User: How does a binder grip a mostly helical surface where greasy side chains lie among acidic ones? The target is an Hpt domain protein from Rhodobacterales, and the binder is a nanobody.

Target sequence: MIDWTQVNTLRDEIGRESFDEIIEIFIEEVEQVIDRLRSDPDPETLGDDLHFLKGSALNLGFSEFSDQCQIGESASSKGAAADVDVEGILASYENSKALFMAELPEALNA

Starting nanobody: EVQLVESGGGLVQAGGSLRLSCAASGFTGDPLGTDWYRQAPGKQRVVVASISKYGSTNYSNSVKGRFTISRDNAKNTVYLQMNSLKPEDTAVYYCAAFDLDGYGELLPYWGQGTQVTVSS

The predicted pose of the binder on its target:
Amino acid sequence: MIDWTQVNTLRDEIGRESFDEIIEIFIEEVEQVIDRLRSDPDPETLGDDLHFLKGSALNLGFSEFSDQCQIGESASSKGAAADVDVEGILASYENSKALFMAELPEALNA
Amino acid sequence: EVQLVESGGGLVQAGGSLRLSCAASGFTGDPLGTDWYRQAPGKQRVVVASISKYGSTNYSNSVKGRFTISRDNAKNTVYLQMNSLKPEDTAVYYCAAFDLDGYGELLPYWGQGTQVTVSS
């Protein structure tokens, strides 16, 4: 479920030797937004957070998570932030991250 | 317009020291990380040192103990202090910065490079 074509494109733009380090820091930045959604989702900022997470997901090849963020962002923009499945979005993120980390060493060496 | 400008390169005898600067302008926030790369003639560009926005540093084994990367946030400048220089350190040195914007896009920026030549 990881779009490794997108990830390899990003690695080529960053440089192969810096990629692991930069991706680790990037994930730390994403985790700050994820933690806010876990502990205190705010309907007034949820749309902006999901917009950021959607863009971040595309960089990481988290296609399913990006789609979930898009659905939630669209609902928030229509005044339906209460209908956003935040737990489902968070679950998709955790599954995508786990898969990404497990496959990353082999994907980079291919 | 985002720009990275390297300076401080030059010719130095083996055992000498140089300090490289990477002056950054045009960023809307702090980049996620800033790296120094080098490229020797006919070789791949390789990373030698990195510093994250949080101050964490890493070094290649070939420069560990001799090179020190640091940041001056007031000047938006990252430095590479190069001590105990060896002829194999001869290369063009590049800085690169990796910026994360508010829309989640991760954007790499590269400087033009500065030549370091270490004579034996």

Advisor: It has to cover the nonpolar surface while leaving nearby charges access to water or a polar partner. All structures and binding outcomes here are computed predictions, with no assay behind them. Numbering runs sequentially along each chain and follows no antibody scheme.

User: The first variant combines L32W in CDR1 with Y103Q in CDR3. Binder Leu32 rests against target Ile25, Phe26 and Glu29, and binder Tyr103 against target His51. Would you keep it or drop it?

Advisor: Drop it; predicted binding suffers badly. No reliable bound arrangement emerges. Tryptophan may crowd the helix, but the two swaps' effects cannot be separated.

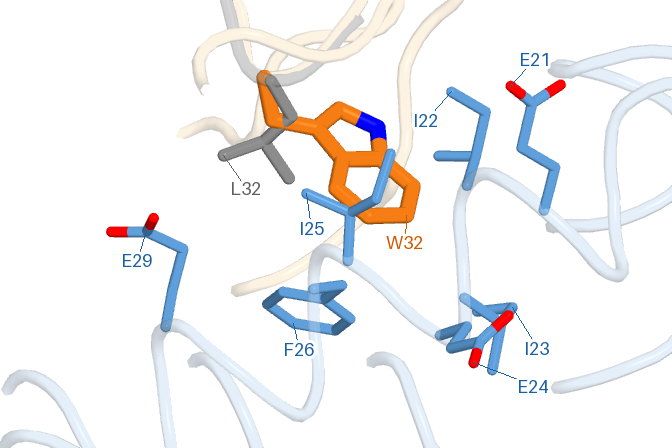
L32W is overlaid on the earlier pose near target Ile25, Phe26 and Glu29, with the old side chain gray, the new one orange and target residues blue. Dashes in these pictures mark polar contacts in a single prediction; the description keeps to bonds found in a majority of the models.

User: Leu106 in CDR3 nestles among target Leu10, Ile14, Ile22 and Phe26. What is the predicted consequence of L106Q?

Advisor: Decline, and a steep one. The binder's placement becomes uncertain, probably because glutamine brings a polar amide into a greasy patch that cannot satisfy its hydrogen bonds.

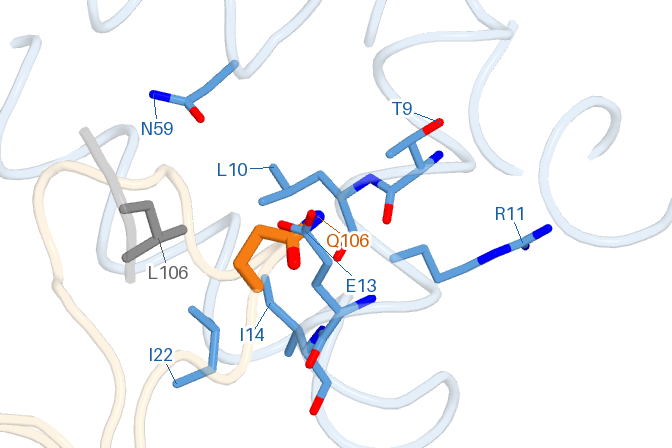
L106Q is overlaid on the earlier pose near target Leu10, Ile14 and Ile22.

User: Phe98 in CDR3 touches target Ile14 and Ile22. How does F98I alter the interaction?

Advisor: The modelled interaction is enhanced, and this becomes the working design. Ile98 touches the same pair, so the smaller, branched side chain may simply fit better. Binder Leu106 also trades target Ile22 for Asn59, and binder Asp35 no longer sits near the like charge of target Glu21.

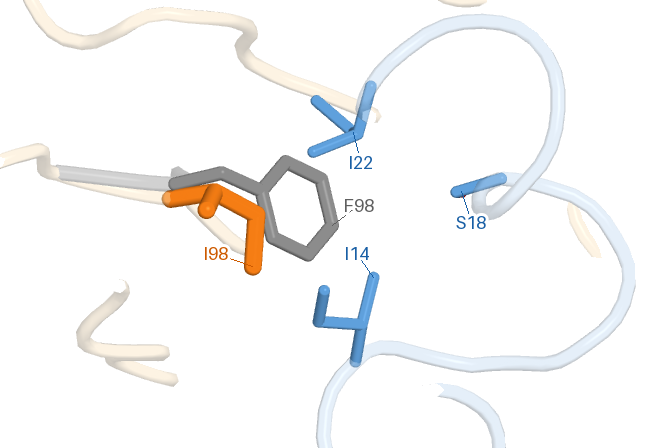
F98I is shown with target Ile14, Ser18 and Ile22.

User: Gly102 in CDR3 only grazes target Phe52. Would G102A bind better or worse than the working design?

Advisor: Neither; the prediction is about the same, so glycine stays. Alanine also just grazes that ring, and its methyl group apparently adds little.

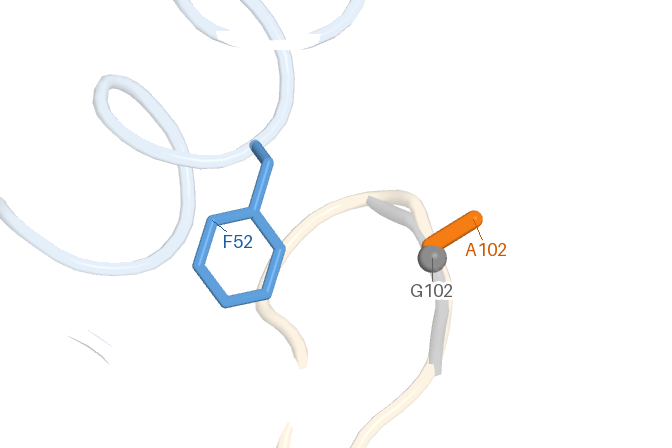
G102A is shown beside target Phe52.

User: The backbone of Gly104 in CDR3 hydrogen-bonds to target Asn59. What happens to affinity with G104T?

Advisor: Predicted affinity falls sharply, and there is no dependable pose to inspect. The loop may need glycine's small size or its access to unusual backbone angles.

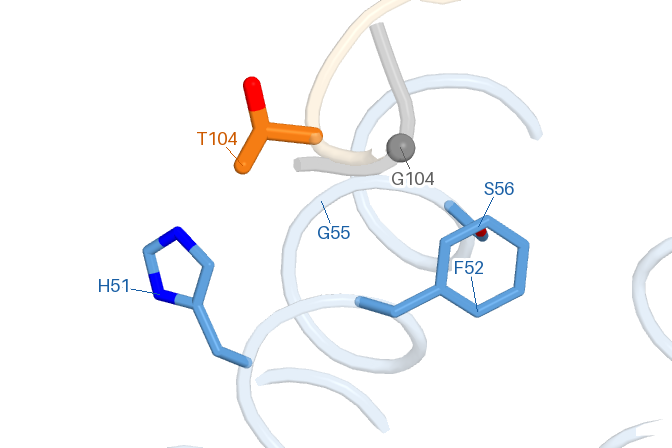
G104T is shown with target His51, Phe52, Gly55 and Ser56.

User: G104I replaces the same glycine, the partner of target Asn59, with a nonpolar residue. Keep or drop?

Advisor: Drop it; modelled binding suffers severely, again without a trustworthy pose. Threonine and isoleucine differ in polarity but both branch beside the backbone, which suggests a problem of shape.

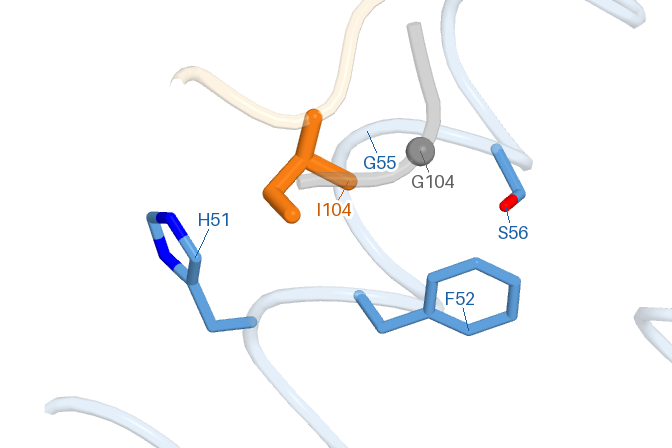
G104I is shown with target His51, Phe52, Gly55 and Ser56.

User: Tyr54 in CDR2 leans on target Ile25 and hydrogen-bonds to target Glu29. What effect on binding is expected from Y54D?

Advisor: None, or close to it, so tyrosine stays. Aspartate gives up those contacts and sits near negatively charged target Glu28, while binder Ser50 loses its hydrogen bond to target Glu21. The contacts don't explain this tolerance.

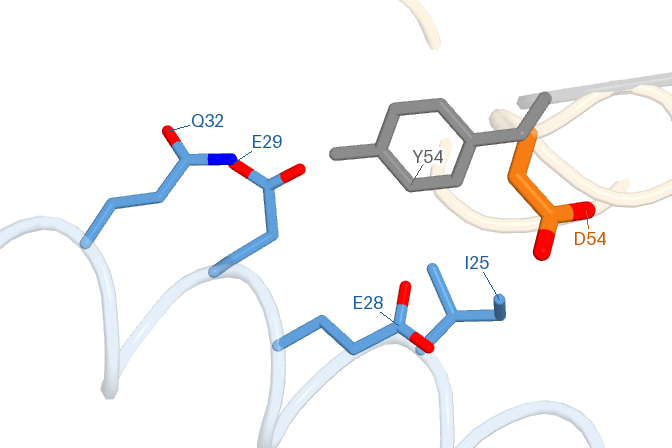
Y54D is shown with target Ile25, Glu28, Glu29 and Gln32.

User: Lys53 in CDR2 forms a salt bridge with target Glu29. How does K53H change the interaction?

Advisor: The predicted interaction is diminished. Histidine scarcely reaches the glutamate. Being shorter and mostly uncharged at neutral pH, it probably cannot replace lysine's charge pairing.

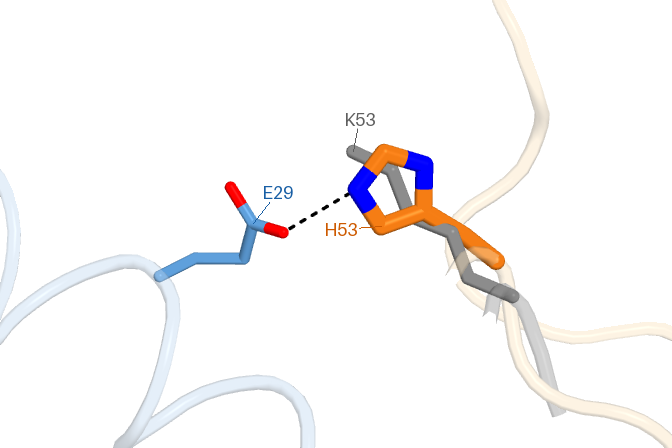
K53H is shown beside target Glu29.

User: Leu100 in CDR3 sits against target Phe26, Glu29 and Phe52. Would L100Q bind better or worse?

Advisor: Far worse than the working design, by prediction. No convincing complex forms in the model. Glutamine's amide is probably a poor substitute for hydrocarbon against two aromatic rings.

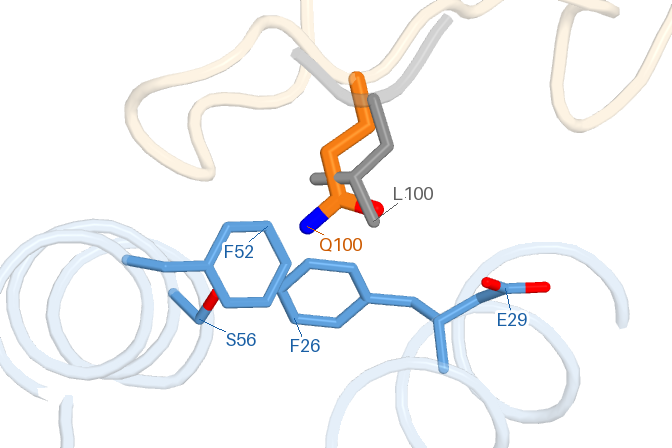
L100Q is shown with target Phe26, Glu29, Phe52 and Ser56.

User: L100F offers those same three target residues a ring in place of leucine. What happens to affinity?

Advisor: Computed affinity drops steeply, and the pose is unresolved. Phenylalanine is hydrophobic too, so leucine's size and shape seem to matter as well.

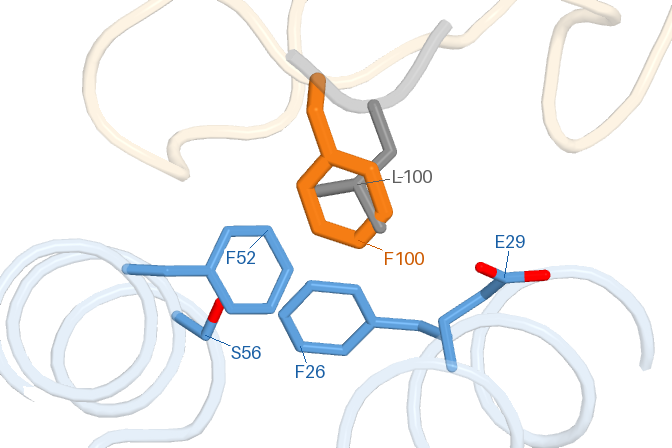
L100F is shown with target Phe26, Glu29, Phe52 and Ser56.

User: Binder Leu106 now contacts target Leu10, Phe26 and Asn59. Would you keep L106H?

Advisor: No; predicted binding suffers greatly. The binder cannot be placed with confidence. Like glutamine, histidine probably brings too much polarity to this largely oily spot.

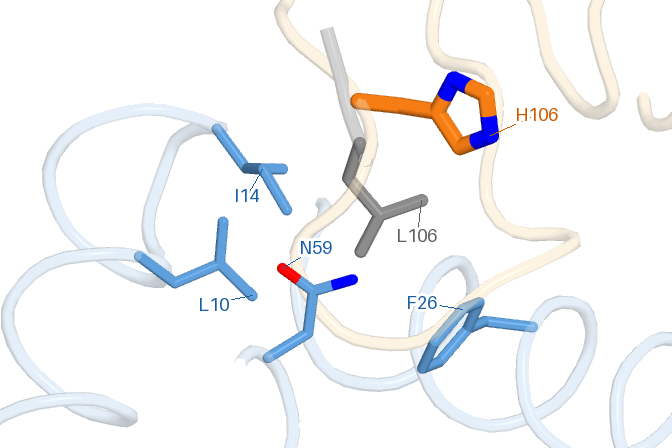
L106H is overlaid on the earlier pose near target Leu10, Ile14, Phe26 and Asn59.

User: Binder Tyr103 lies against target His51. Give me a verdict on the predicted effect of Y103D.

Advisor: Improvement. The swap joins F98I in the working design. Asp103 hydrogen-bonds to the histidine, and that directed polar contact plausibly suits it better than a resting ring.

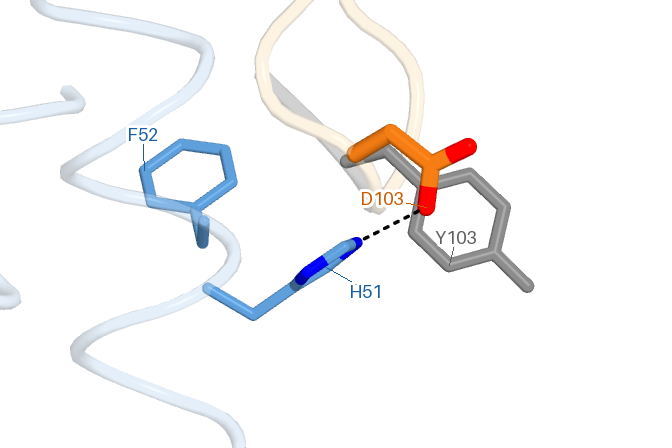
Y103D is shown with target His51 and Phe52.

User: Glu105 in CDR3 makes only glancing contact with target Asn59. How does E105L alter the interaction?

Advisor: It leaves the modelled strength essentially unaltered, so the working design stands. Leucine settles against target Gly55, and binder Gly104 gains a hydrogen bond between its backbone and that of target Ser56. These additions bring no evident benefit here.

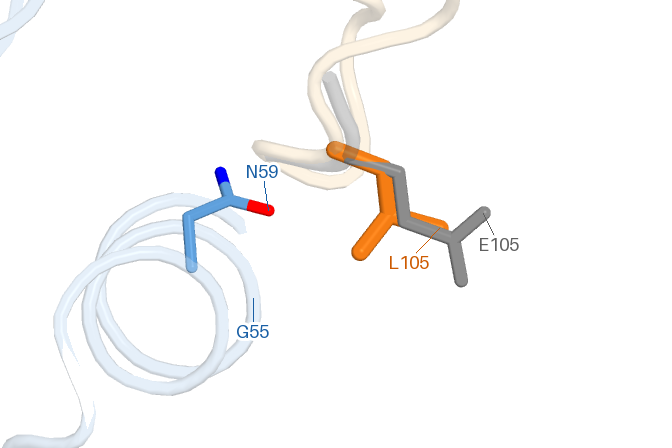
E105L is shown with target Gly55 and Asn59.

User: L106V shortens the binder leucine that meets target Leu10, Phe26 and Asn59. Better or worse than the working design?

Advisor: Worse, in the prediction. Valine touches target Leu10, Ile14 and Phe26 but no longer lies against Asn59, and binder Leu32 shifts from target Glu29 to Ile22. Valine seems to have suitable chemistry but too little reach.

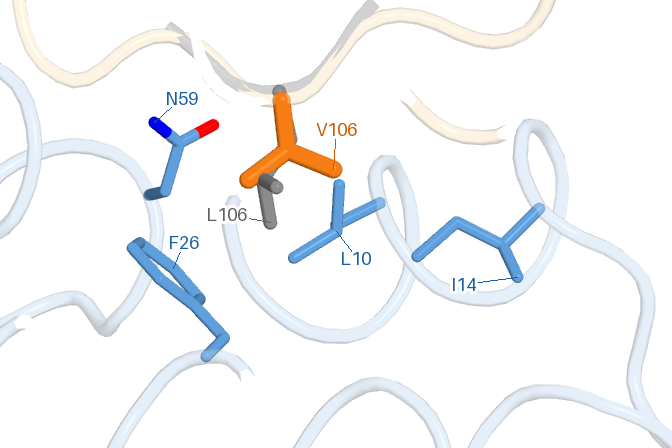
L106V is shown with target Leu10, Ile14, Phe26 and Asn59.

User: Ser52 in CDR2 touches target Ile25. What happens to affinity when S52F is introduced?

Advisor: Predicted affinity rises, and the working design takes the swap. The new ring spans target Ser18, Glu21, Ile22 and Ile25. Binder Leu32 exchanges target Glu29 for Ile22, and binder Asn58 loses a hydrogen bond to target Glu21. Covering more of the helix probably outweighs that loss.

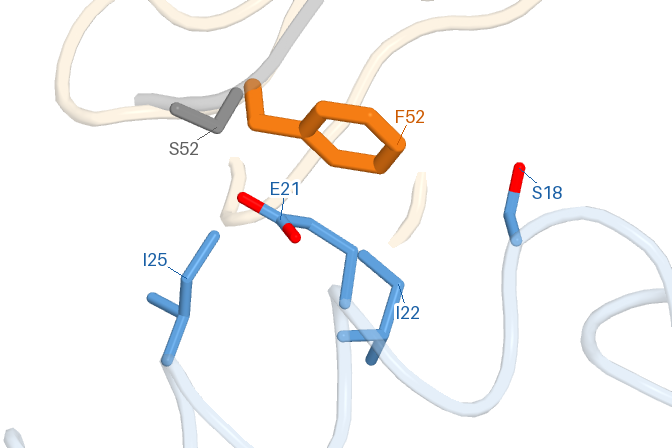
S52F is shown with target Ser18, Glu21, Ile22 and Ile25.

User: L100W enlarges the binder leucine lying against target Phe26, Glu29 and Phe52. Keep it or drop it?

Advisor: Drop it; binding is expected to suffer heavily. Tryptophan retains those neighbours, reaches target Ser56 and hydrogen-bonds to target Glu29. Some contacts appear elsewhere, but binder Phe52 leaves target Ile25, binder Asp103 stops pressing on target His51, and binder Gly104 loses its bond to target Asn59. The bulk likely disturbs the surrounding fit.

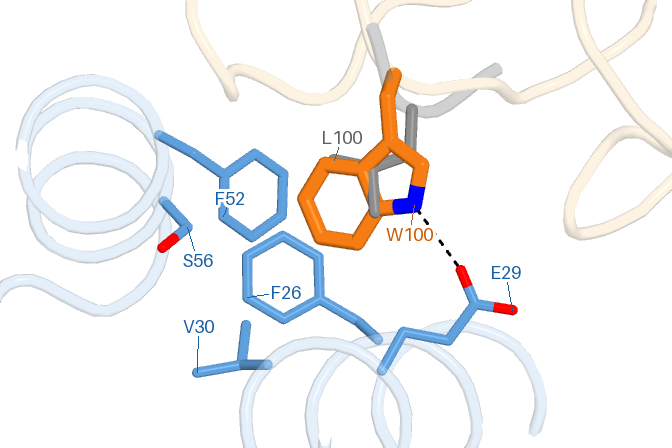
L100W is shown with target Phe26, Glu29, Phe52 and Ser56.

User: L106K puts a charge where binder Leu106 meets target Leu10, Phe26 and Asn59. The predicted consequence?

Advisor: Decline, by a wide margin. Lysine finds no consistent partner. Other contacts rearrange, with binder Leu32 losing target Ile25 and binder Leu100 losing target Glu29 and Phe52. Burying a charge here is probably too costly.

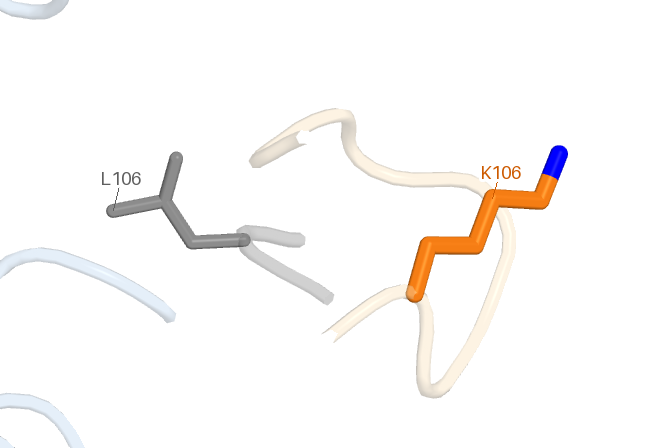
L106K is shown with the old binder overlaid on the new pose.

User: The binder's Phe52 covers target Ser18, Glu21, Ile22 and Ile25. How does F52T affect the interaction?

Advisor: The computed interaction is greatly diminished. Threonine holds only target Glu21 and Ile25, and the hydrogen bond to that glutamate passes from binder Ser56 to binder Asn58. Like serine, threonine seems too small to cover this surface.

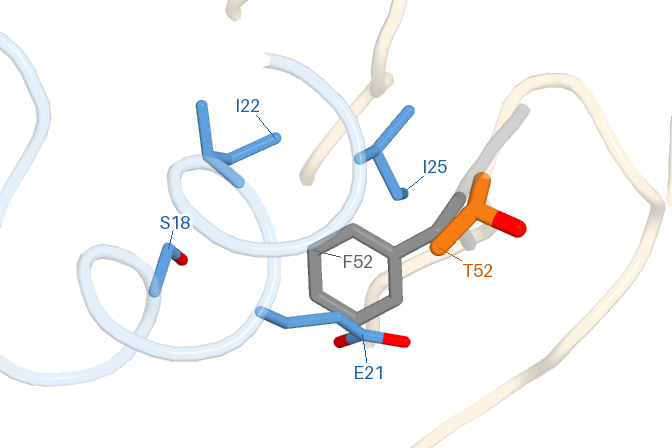
F52T is shown with target Ser18, Glu21, Ile22 and Ile25.

User: Binder Gly102 skims target His51 and Phe52, and binder Glu105 brushes target Asn59. Would G102R with E105L bind better or worse?

Advisor: Better than the working design, the prediction says, so both are carried forward. Arg102 still only skims its neighbours, while Leu105 rests on target Gly55. Binder Gly104 gains a hydrogen bond to the backbone of target Ser56, and the backbone of binder Leu106 gains one to target Asn59. The loop may seat more snugly. E105L alone made little difference in an earlier design and G102R has no separate variant, so neither gets sole credit.

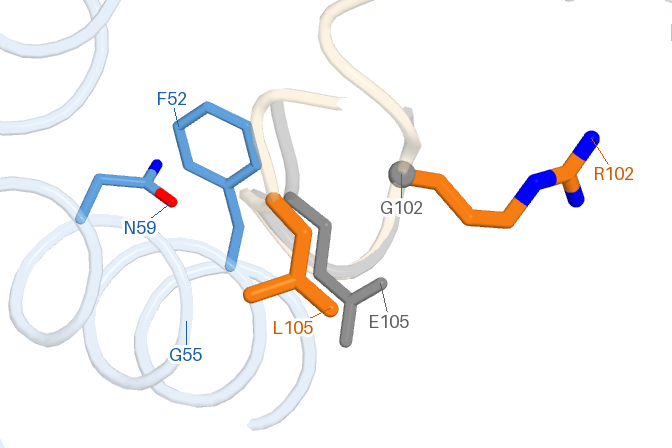
G102R and E105L are shown with target Phe52, Gly55 and Asn59.

User: Which design comes out best overall?

Advisor: The one carrying S52F, F98I, G102R, Y103D and E105L. It is predicted to bind far better than the start, with a confidently modelled interface.

Its sequence: EVQLVESGGGLVQAGGSLRLSCAASGFTGDPLGTDWYRQAPGKQRVVVASIFKYGSTNYSNSVKGRFTISRDNAKNTVYLQMNSLKPEDTAVYYCAAIDLDRDGLLLPYWGQGTQVTVSS

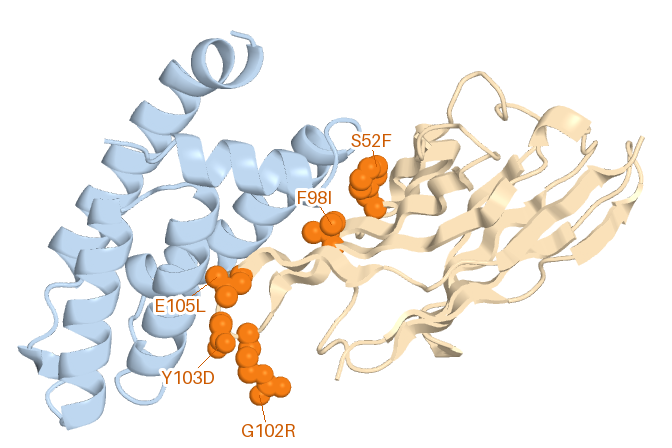
The whole final complex is shown with the target pale blue, the binder pale orange and side chains that differ from the start as orange spheres.

User: What does this target want from a binder?

Advisor: The predictions favor a hydrophobic core of closely fitted side chains. Binder Leu32 and an aromatic ring at binder position 52 cover the helix around target Ile22 and Ile25, while binder Ile98 meets target Ile14 and Ile22. Binder Leu100 lies against target Phe26 and Phe52, and binder Leu106 against target Leu10 and Phe26. Both leucines outperform every replacement tried.

Around that core, they favor matched polar partners: binder Lys53 for target Glu29, binder Asp103 for target His51, and binder Gly104 for backbone hydrogen bonds to target Ser56 and Asn59. Binder Arg102 and Leu105 are favored as a pair, and position 54 tolerates aspartate.

In the binder, they argue against polar, charged or shorter residues at 106, glutamine or large rings at 100, branched side chains at 104, small residues at 52 and losing the charge at 53. Extra bulk appears useful where it covers open surface without displacing neighbouring contacts.